A proline in a loop, flanked by a serine and a lysine, was the most distinctive residue of this site on bacterial large ribosomal subunit protein uL24. The binder was an antibody Fv. All the structures here were computed, and every outcome reflects how a model rated the predicted interface, so nothing was measured.

Target: MALHVKKGDTVQIIAGDHKGQSGKVLHVYPDKNMVVVQGQNLVKKHVRPSRRNPQGGRISIEQPIHISKVLPVSPKSSKGTRVRYSQGPDGSKKRVTVDGAEIGTVKKAK

Starting Fv: VH: QVQLVQSGAEVKKPGASVKVSCKASGYTFTTYKIHWVRQAPGQGLEYMGWINPRNGITNYAQKFQGRVTMTRDTSISTVYMEVRRLRSDDTAVYYCATIRGLIFVWGQGTLVTVSS VL: DIVMTQSPSSLSASVGDRVTITCRASQNLNYVLHWYQHEPGKAPKLLIYAAKYLGGGVTSRFSGSGSGTDFTLTISTLQPEDFATYYCLQYDGLRMTFGGGTKVDIK

Co-folded model of the target and the binder:
């Protein structure tokens, strides 16, 4: 199943209490249809010291959001927009918003 | 339509505190984070942190951790940013800003002067 | 953390000159890089958003290009009101990151 978001995308939240906010996708969980969006859906958790957080303590952690609640941001409209695929002139496959903005490449040219 | 209006200029002595307000209008106040940025004379823009007005959660840049407190009053659509233990190098214009999609809307700025 | 390096840090130019300012990011920003014009004591003014799109009411003598880590702001014909400091800016959902700025002074 192809997902409409990828790691590194800028997405907008289109439903729920956080509707309108945006951020970069940090991780995609394809098996669960969930994404983690930087700065969004934050909770405070007490974590043990680890190599990433040597001090531990209370930190803010982004919780996953269902992928149906986010859309990639179109640079043309500055809003979350559906995405389709288009073949570039060099044979690459590109991600294009339905309002016509290119937002990335899926496959490089051969 | 979206507008952020900040409190007026302040003159403070070293060691004092300053509290700058930022009143939002033209949108639902709790929807977007309010960010704070400052510029000291002759310097670039410096990021200070944000507050989420919905739940009061804050995130401060490391340089300001421990000296800055951000709060909000949802009943009047206003956030506050307080800098404690002011030093002369805290003299700057302080801006609040909010983001919608990709675009920031900025307050007009508040000059805080710290001089003995 | 993202580091953004602008070049040059300052330049002197005359009215009518073509001015080019670059911004290099330490991480891939895709297209999400914005350019602001700033005069001290005033709010920053959006010029270019998402690498290449003009902000509302911005004259077309400003243009932007680039993607990934390398971005360029161009002023095709410098006007007297363009003597200001220019910043590249990104926002990733957590914090803003600014380039160090490029001051454009009159020659």

I mark heavy and light chain residues with H: and L:, numbered sequentially along each chain, and leave target residues unprefixed. At the start, L:Y31, L:A50 and L:Y53 surrounded that proline, P75. CDR-H3 lay against S22, V73 and S78, CDR-L3 met K24, Q38 and G39, and H:W50 rested on L42.

## Trial 1

The changes were L:V32S, L:Y53V and L:L94T, and the predicted outcome was a large loss of affinity. L:Y53 had covered P75 and K76, L:L94 had leaned on Q38 and G39, and L:V32 had grazed T10. The variant could not be placed reliably, so lost packing from three smaller side chains is only a plausible explanation.

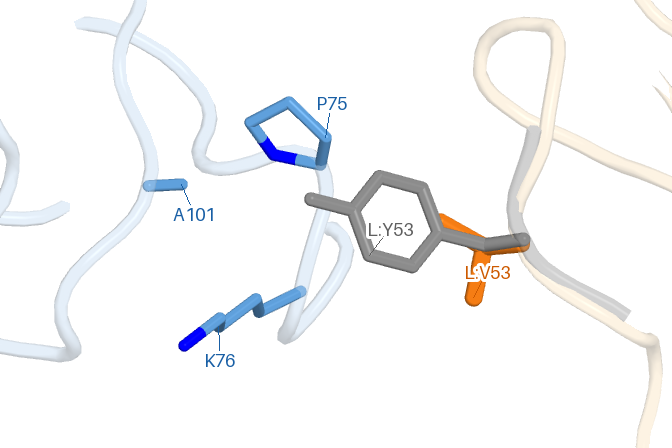
L:Y53V near P75, K76 and A101, with the old side chain gray, the new one orange and target residues blue. Throughout, dashed lines are the polar contacts of just the one model drawn; the text goes by what most predictions agree on, which may be fewer bonds.

## Trial 2

With H:Y32R, L:Y31F and L:D92Q, the Fv ended up binding better in the model, and this became the incumbent. In CDR-H1, H:R32 reached Q21 as well as G20. In CDR-L1, L:F31 stayed on P75 but lacked the hydroxyl that had bonded to the V73 backbone. L:Q92 kept its backbone hydrogen bond with K24 and shifted its packing from Q38 to that lysine. Nearby, H:T31 gained contacts along D17 to K19, while H:R54 lost its bond to D17. No single change could be credited.

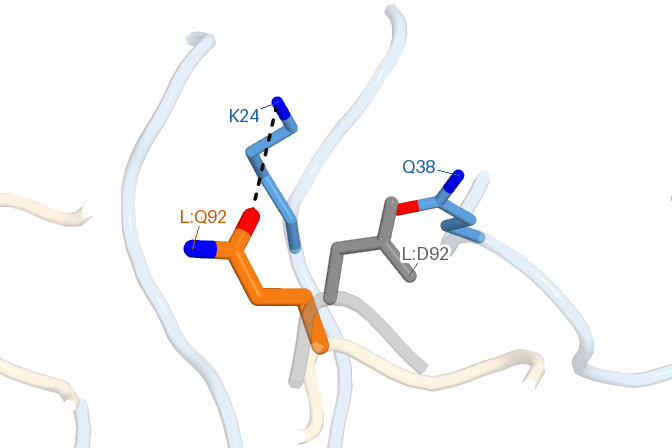
L:D92Q with K24 and Q38.

## Trial 3

Once L:Y49L, L:Y53H and L:G93S were present, the predicted hold loosened sharply. Both tyrosines had lain against the P75 loop, with framework residue L:Y49 bonding to the K76 backbone, while the backbone of L:G93 had bonded to Q40. No dependable structure emerged to show which disruption mattered.

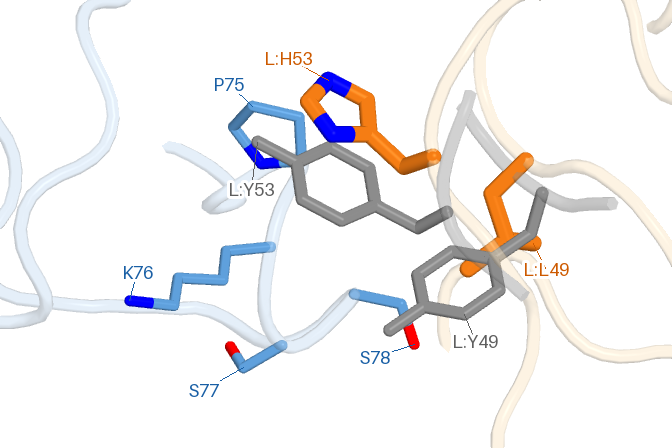
L:Y49L and L:Y53H beside P75 to S78, with the variant laid onto the earlier design's pose.

## Trial 4

Computed binding after H:P53A and H:G101V improved, and both were carried forward. In CDR-H3, glycine had offered only a backbone hydrogen bond to S22. Valine kept it and settled against Q12, V73 and S78, probably filling an empty space. H:53 had no lasting target contact either way, but its neighbor H:R54 regained the D17 bond, so an indirect contribution was possible. H:T31 gave up its recently acquired contacts.

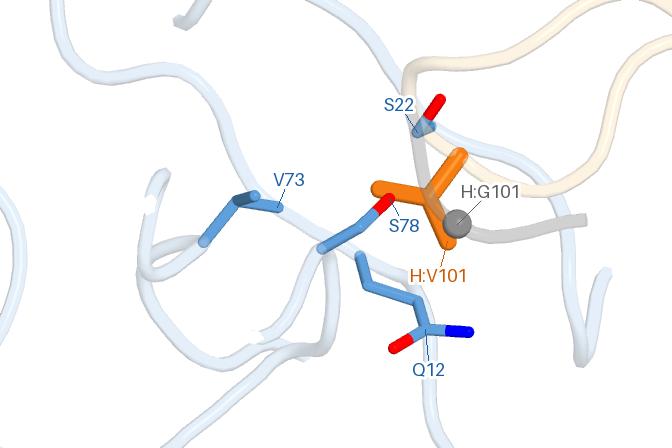
H:G101V among Q12, S22, V73 and S78.

## Trial 5

For H:T31Q, L:F31L and L:V32H, the prediction was a steep drop in affinity. H:Q31 reached K19 and L:H32 hydrogen-bonded to T10, but L:L31 lost the ring's contacts with P75 and I103, and H:L102 lost its backbone bond to S78. The new contacts apparently could not make up for those losses.

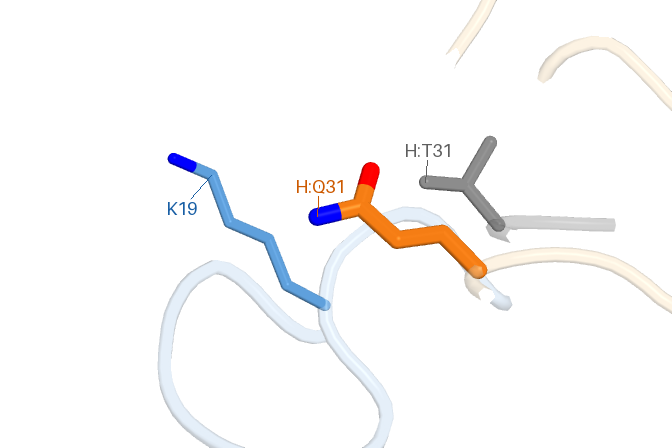
H:T31Q beside K19.

## Trial 6

As for L:Y49N, L:Y53H and L:G93M, the modelled Fv bound far worse. L:Y53 had sat on P75 and K76, with L:Y49 just brushing them. L:G93 had lain close to S22, G23 and Q38 to Q40, where methionine may have had too little room. Without a trustworthy pose, that remained a guess.

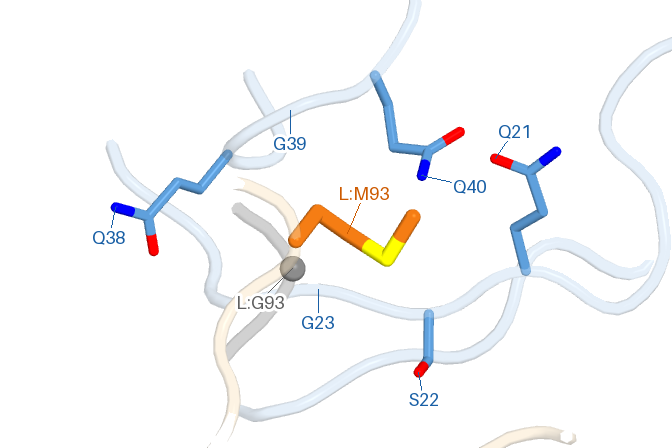
L:G93M with Q21 to G23 and Q38 to Q40.

## Trial 7

With the reversions H:V101G, L:F31Y and L:Q92D in place, the computed grip weakened greatly. L:Y31 recovered its bond to V73 and L:D92 returned to Q38, while H:G101 only skimmed S22 and S78. Losing valine's packing looked the likeliest cause, though this trial alone could not separate the three.

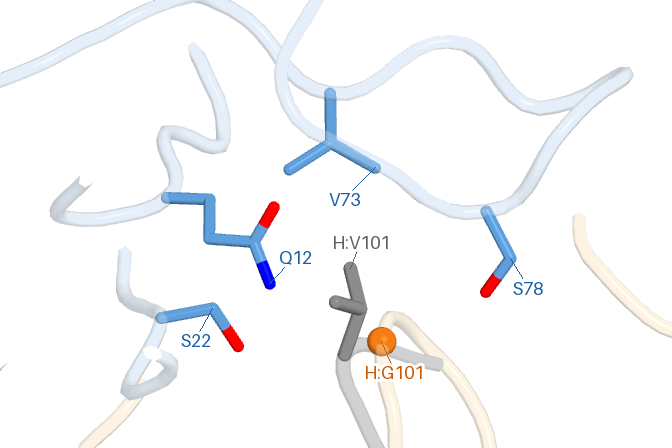
H:V101G with Q12, S22, V73 and S78.

## Trial 8

Predicted binding after L:Y49R, L:G93V and L:L94F deteriorated. L:R49 formed hydrogen bonds to S78 and the backbones of P75 and K76. In CDR-L3, however, L:V93 made only glancing contact, L:F94 held Q38 but not G39, and L:Q92 lost its backbone pairing with K24. The H:V101 bond to S22 also went. Extra bulk may have displaced CDR-L3, outweighing the arginine's new bonds.

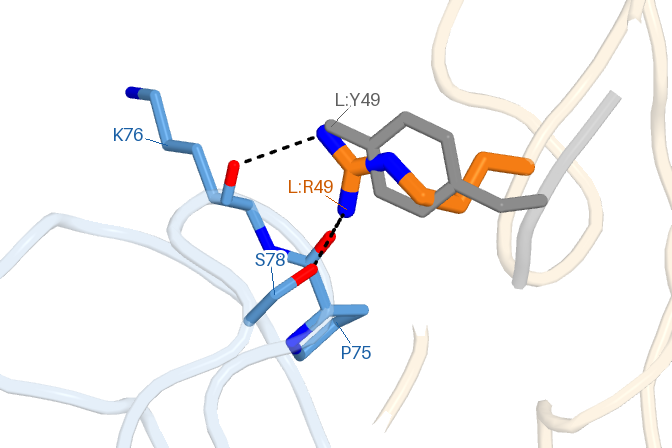
L:Y49R with P75, K76 and S78.

## Trial 9

Next came H:N52M, H:I99N and L:V32T, with a predicted gain of affinity that made this the incumbent. In CDR-H2, the longer, flexible methionine lay against Q21, where asparagine had made no consistent contact. H:N99 just reached S22, and L:T32 grazed T10 as valine had. H:V101 traded its S22 hydrogen bond for packing. Methionine offered the most visible explanation, but it was not tested alone.

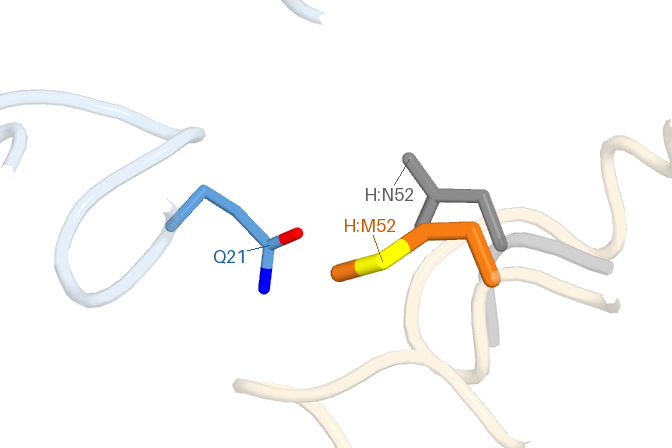
H:N52M beside Q21.

## Trial 10

Given L:F31Y and L:Q92D, the Fv was predicted to bind about as well as before, and the incumbent stayed. Tyrosine again bonded to V73 and aspartate moved onto Q38, while H:K33 and H:R54 lost their bonds to G39 and D17. Tolerance of this pair pointed to H:V101G as the main problem in trial 7, although the background had since changed.

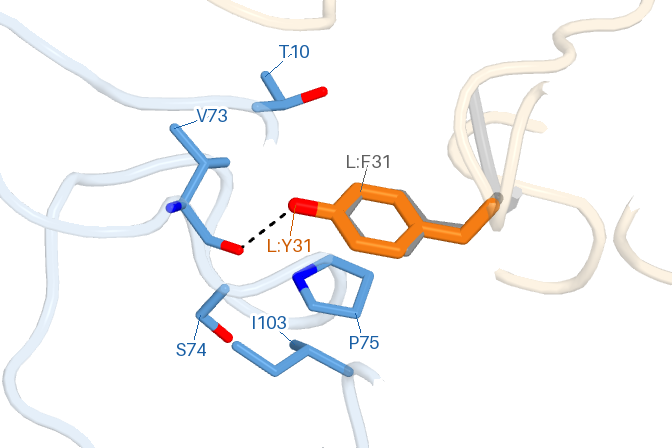
L:F31Y with T10, V73, S74, P75 and I103.

## Trial 11

When H:R32Q and H:I57V were present, the modelled hold stayed about level, and neither was kept. Glutamine replaced a faint touch on Q21 with a hydrogen bond to the G20 backbone, and H:57 remained off the target. A bond that competes with water often yields little, which may have applied here.

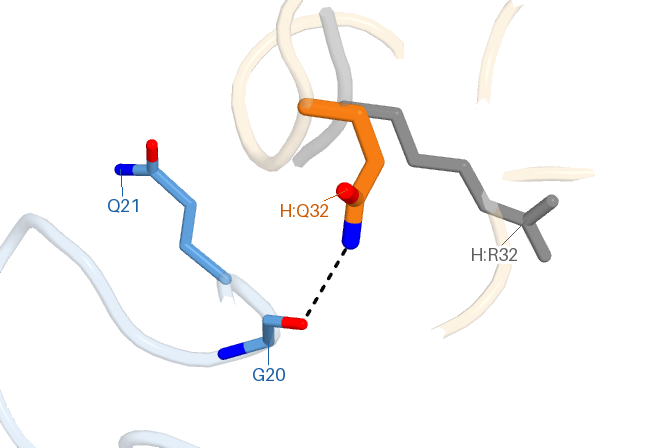
H:R32Q with G20 and Q21.

## Trial 12

After H:W50E, H:N99S and H:R100G, computed binding declined. Glutamate lost tryptophan's contact with the hydrophobic L42. H:G100 lost arginine's hydrogen bonds to S78, and H:L102 lost both its S78 bond and its P75 contact. A new backbone bond from H:S99 to Q21 and fresh CDR-H2 contacts along L42 to K44 did not appear to compensate.

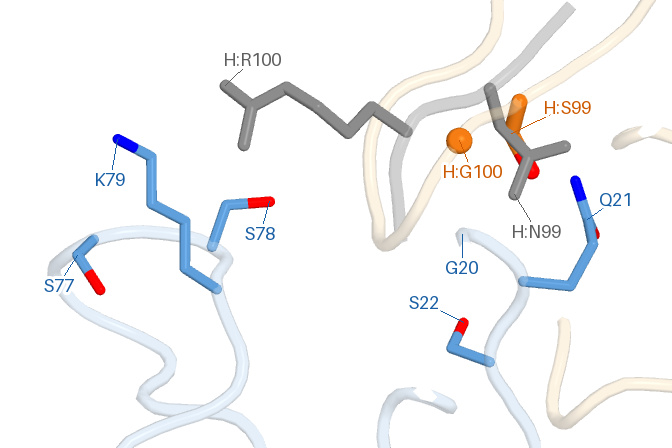
H:R100G and H:N99S with G20 to S22 and S77 to K79.

## Trial 13

For H:I57V and L:R95E, the predicted outcome was essentially unchanged affinity, so the incumbent stood. Neither position engaged the target steadily before or after, which probably explains why even a charge reversal in CDR-L3 was tolerated.

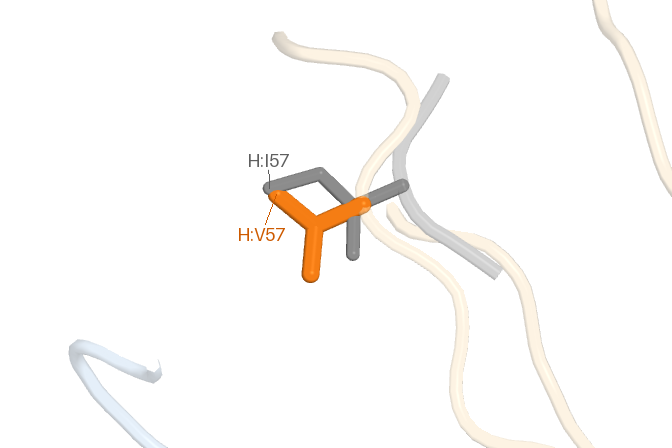
H:I57V, with no target residue close enough to draw.

## Trial 14

With H:V101G, L:T32L and L:Q92N, the Fv ended up a much weaker binder in the model. L:L32 gained packing against T10, and L:N92 preserved the K24 backbone pairing. Glycine bonded to S22 but gave up valine's packing against Q12, S22, V73 and S78, and H:L102 slipped off P75. As in trial 7, the missing valine was the leading suspect.

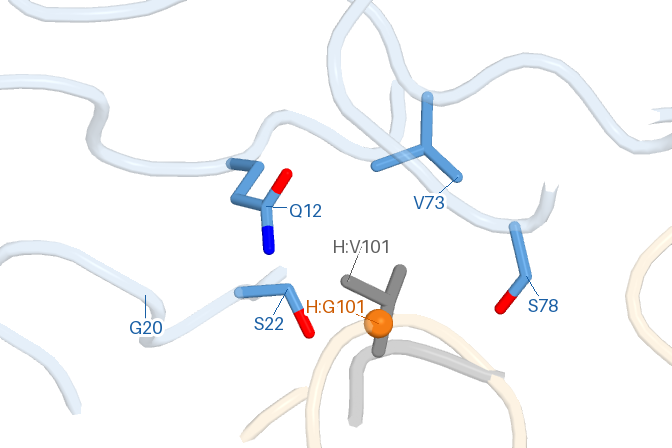
H:V101G with Q12, G20, S22, V73 and S78.

## Trial 15

Once H:R100Q, L:A50V and L:G93V were in, the predicted hold slackened drastically. H:R100 had bonded to S78, the small L:A50 had fitted against P75, and L:G93 had bonded to Q40. Branched valines could have crowded those last two spots, but the model found no reliable arrangement to confirm it.

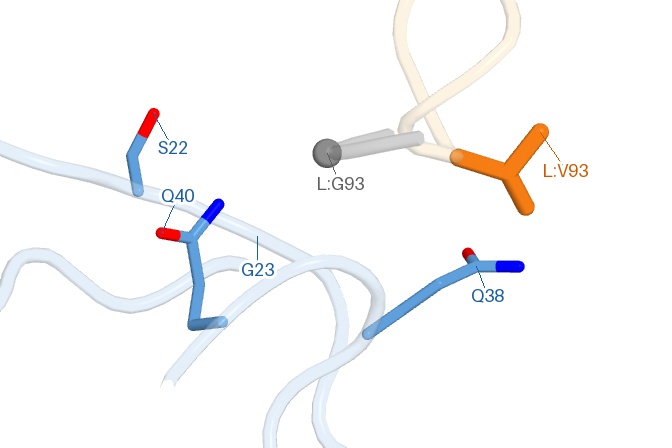
L:G93V near S22, G23, Q38 and Q40, with the variant laid onto the earlier design's pose.

## Trial 16

Modelled binding after H:R32L and L:G93P fell a long way. H:L32 lost only a light touch on Q21. Proline pressed against G23, Q38 and G39, but the Q40 bond disappeared, as did the L:Q92 contacts with K24 and the H:K33 bond to G39. Proline has no backbone NH and restricts loop shape, so it probably suited this backbone-mediated contact poorly.

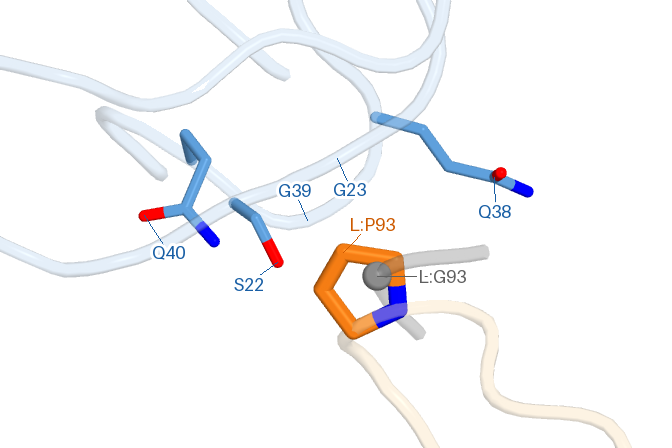
L:G93P with S22, G23 and Q38 to Q40.

## Trial 17

The changes H:K33H, H:V101Y and L:Y53E gave a large predicted loss of affinity. H:H33 kept the G39 bond, L:E53 still met P75 and K76, and H:Y101 bonded to Q12 and reached K79 but left V73. Packing also vanished between H:M52 and Q21, H:L102 and P75, and L:F31 and I103. Tyrosine may have been too large, though removing the L:Y53 ring could equally have hurt.

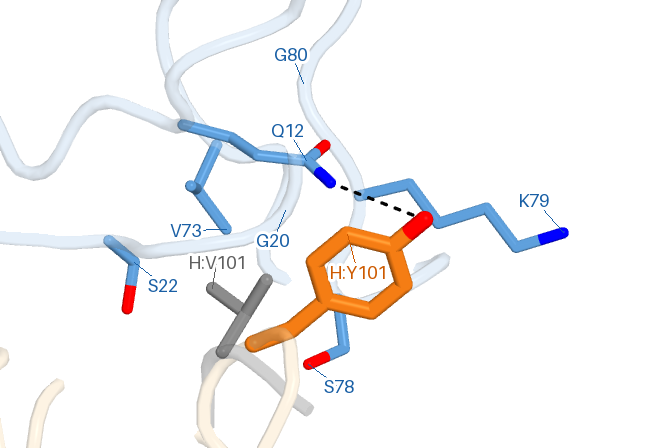
H:V101Y with Q12, S22, V73, S78 and K79.

## The resulting design

The best design came from trial 9 and was predicted to bind far better than the start. It carried H:Y32R, H:N52M, H:P53A, H:I99N, H:G101V, L:Y31F, L:V32T and L:D92Q.

Final Fv: VH: QVQLVQSGAEVKKPGASVKVSCKASGYTFTTRKIHWVRQAPGQGLEYMGWIMARNGITNYAQKFQGRVTMTRDTSISTVYMEVRRLRSDDTAVYYCATNRVLIFVWGQGTLVTVSS VL: DIVMTQSPSSLSASVGDRVTITCRASQNLNFTLHWYQHEPGKAPKLLIYAAKYLGGGVTSRFSGSGSGTDFTLTISTLQPEDFATYYCLQYQGLRMTFGGGTKVDIK

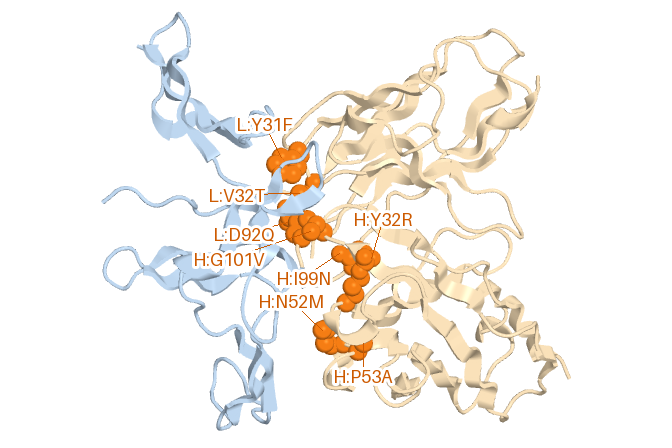
The final complex, with the target pale blue, the binder pale orange and side chains that differ from the start as orange spheres.

Because changes came in groups, the preferences at single positions are inferences. The predictions favored a compact hydrophobic residue, valine, at H:101 against Q12, S22, V73 and S78, with H:R100 and H:L102 hydrogen-bonding to S78. Around P75 they favored phenylalanine or tyrosine at L:31, tyrosines at L:49 and L:53, and the small L:A50. Elsewhere they favored nonpolar cover from H:W50 on L42 and possibly H:M52 on Q21. In CDR-L3 they favored glycine at L:93 and an intact backbone pairing with K24, which either glutamine or aspartate at L:92 supplied.

H:57 and L:95 tolerated the changes tried, as did H:32 with glutamine. The predictions argued against glycine or a bulky ring at H:101, any replacement tried for L:G93, and stripping aromatic rings from around P75, even when the same variant gained hydrogen bonds.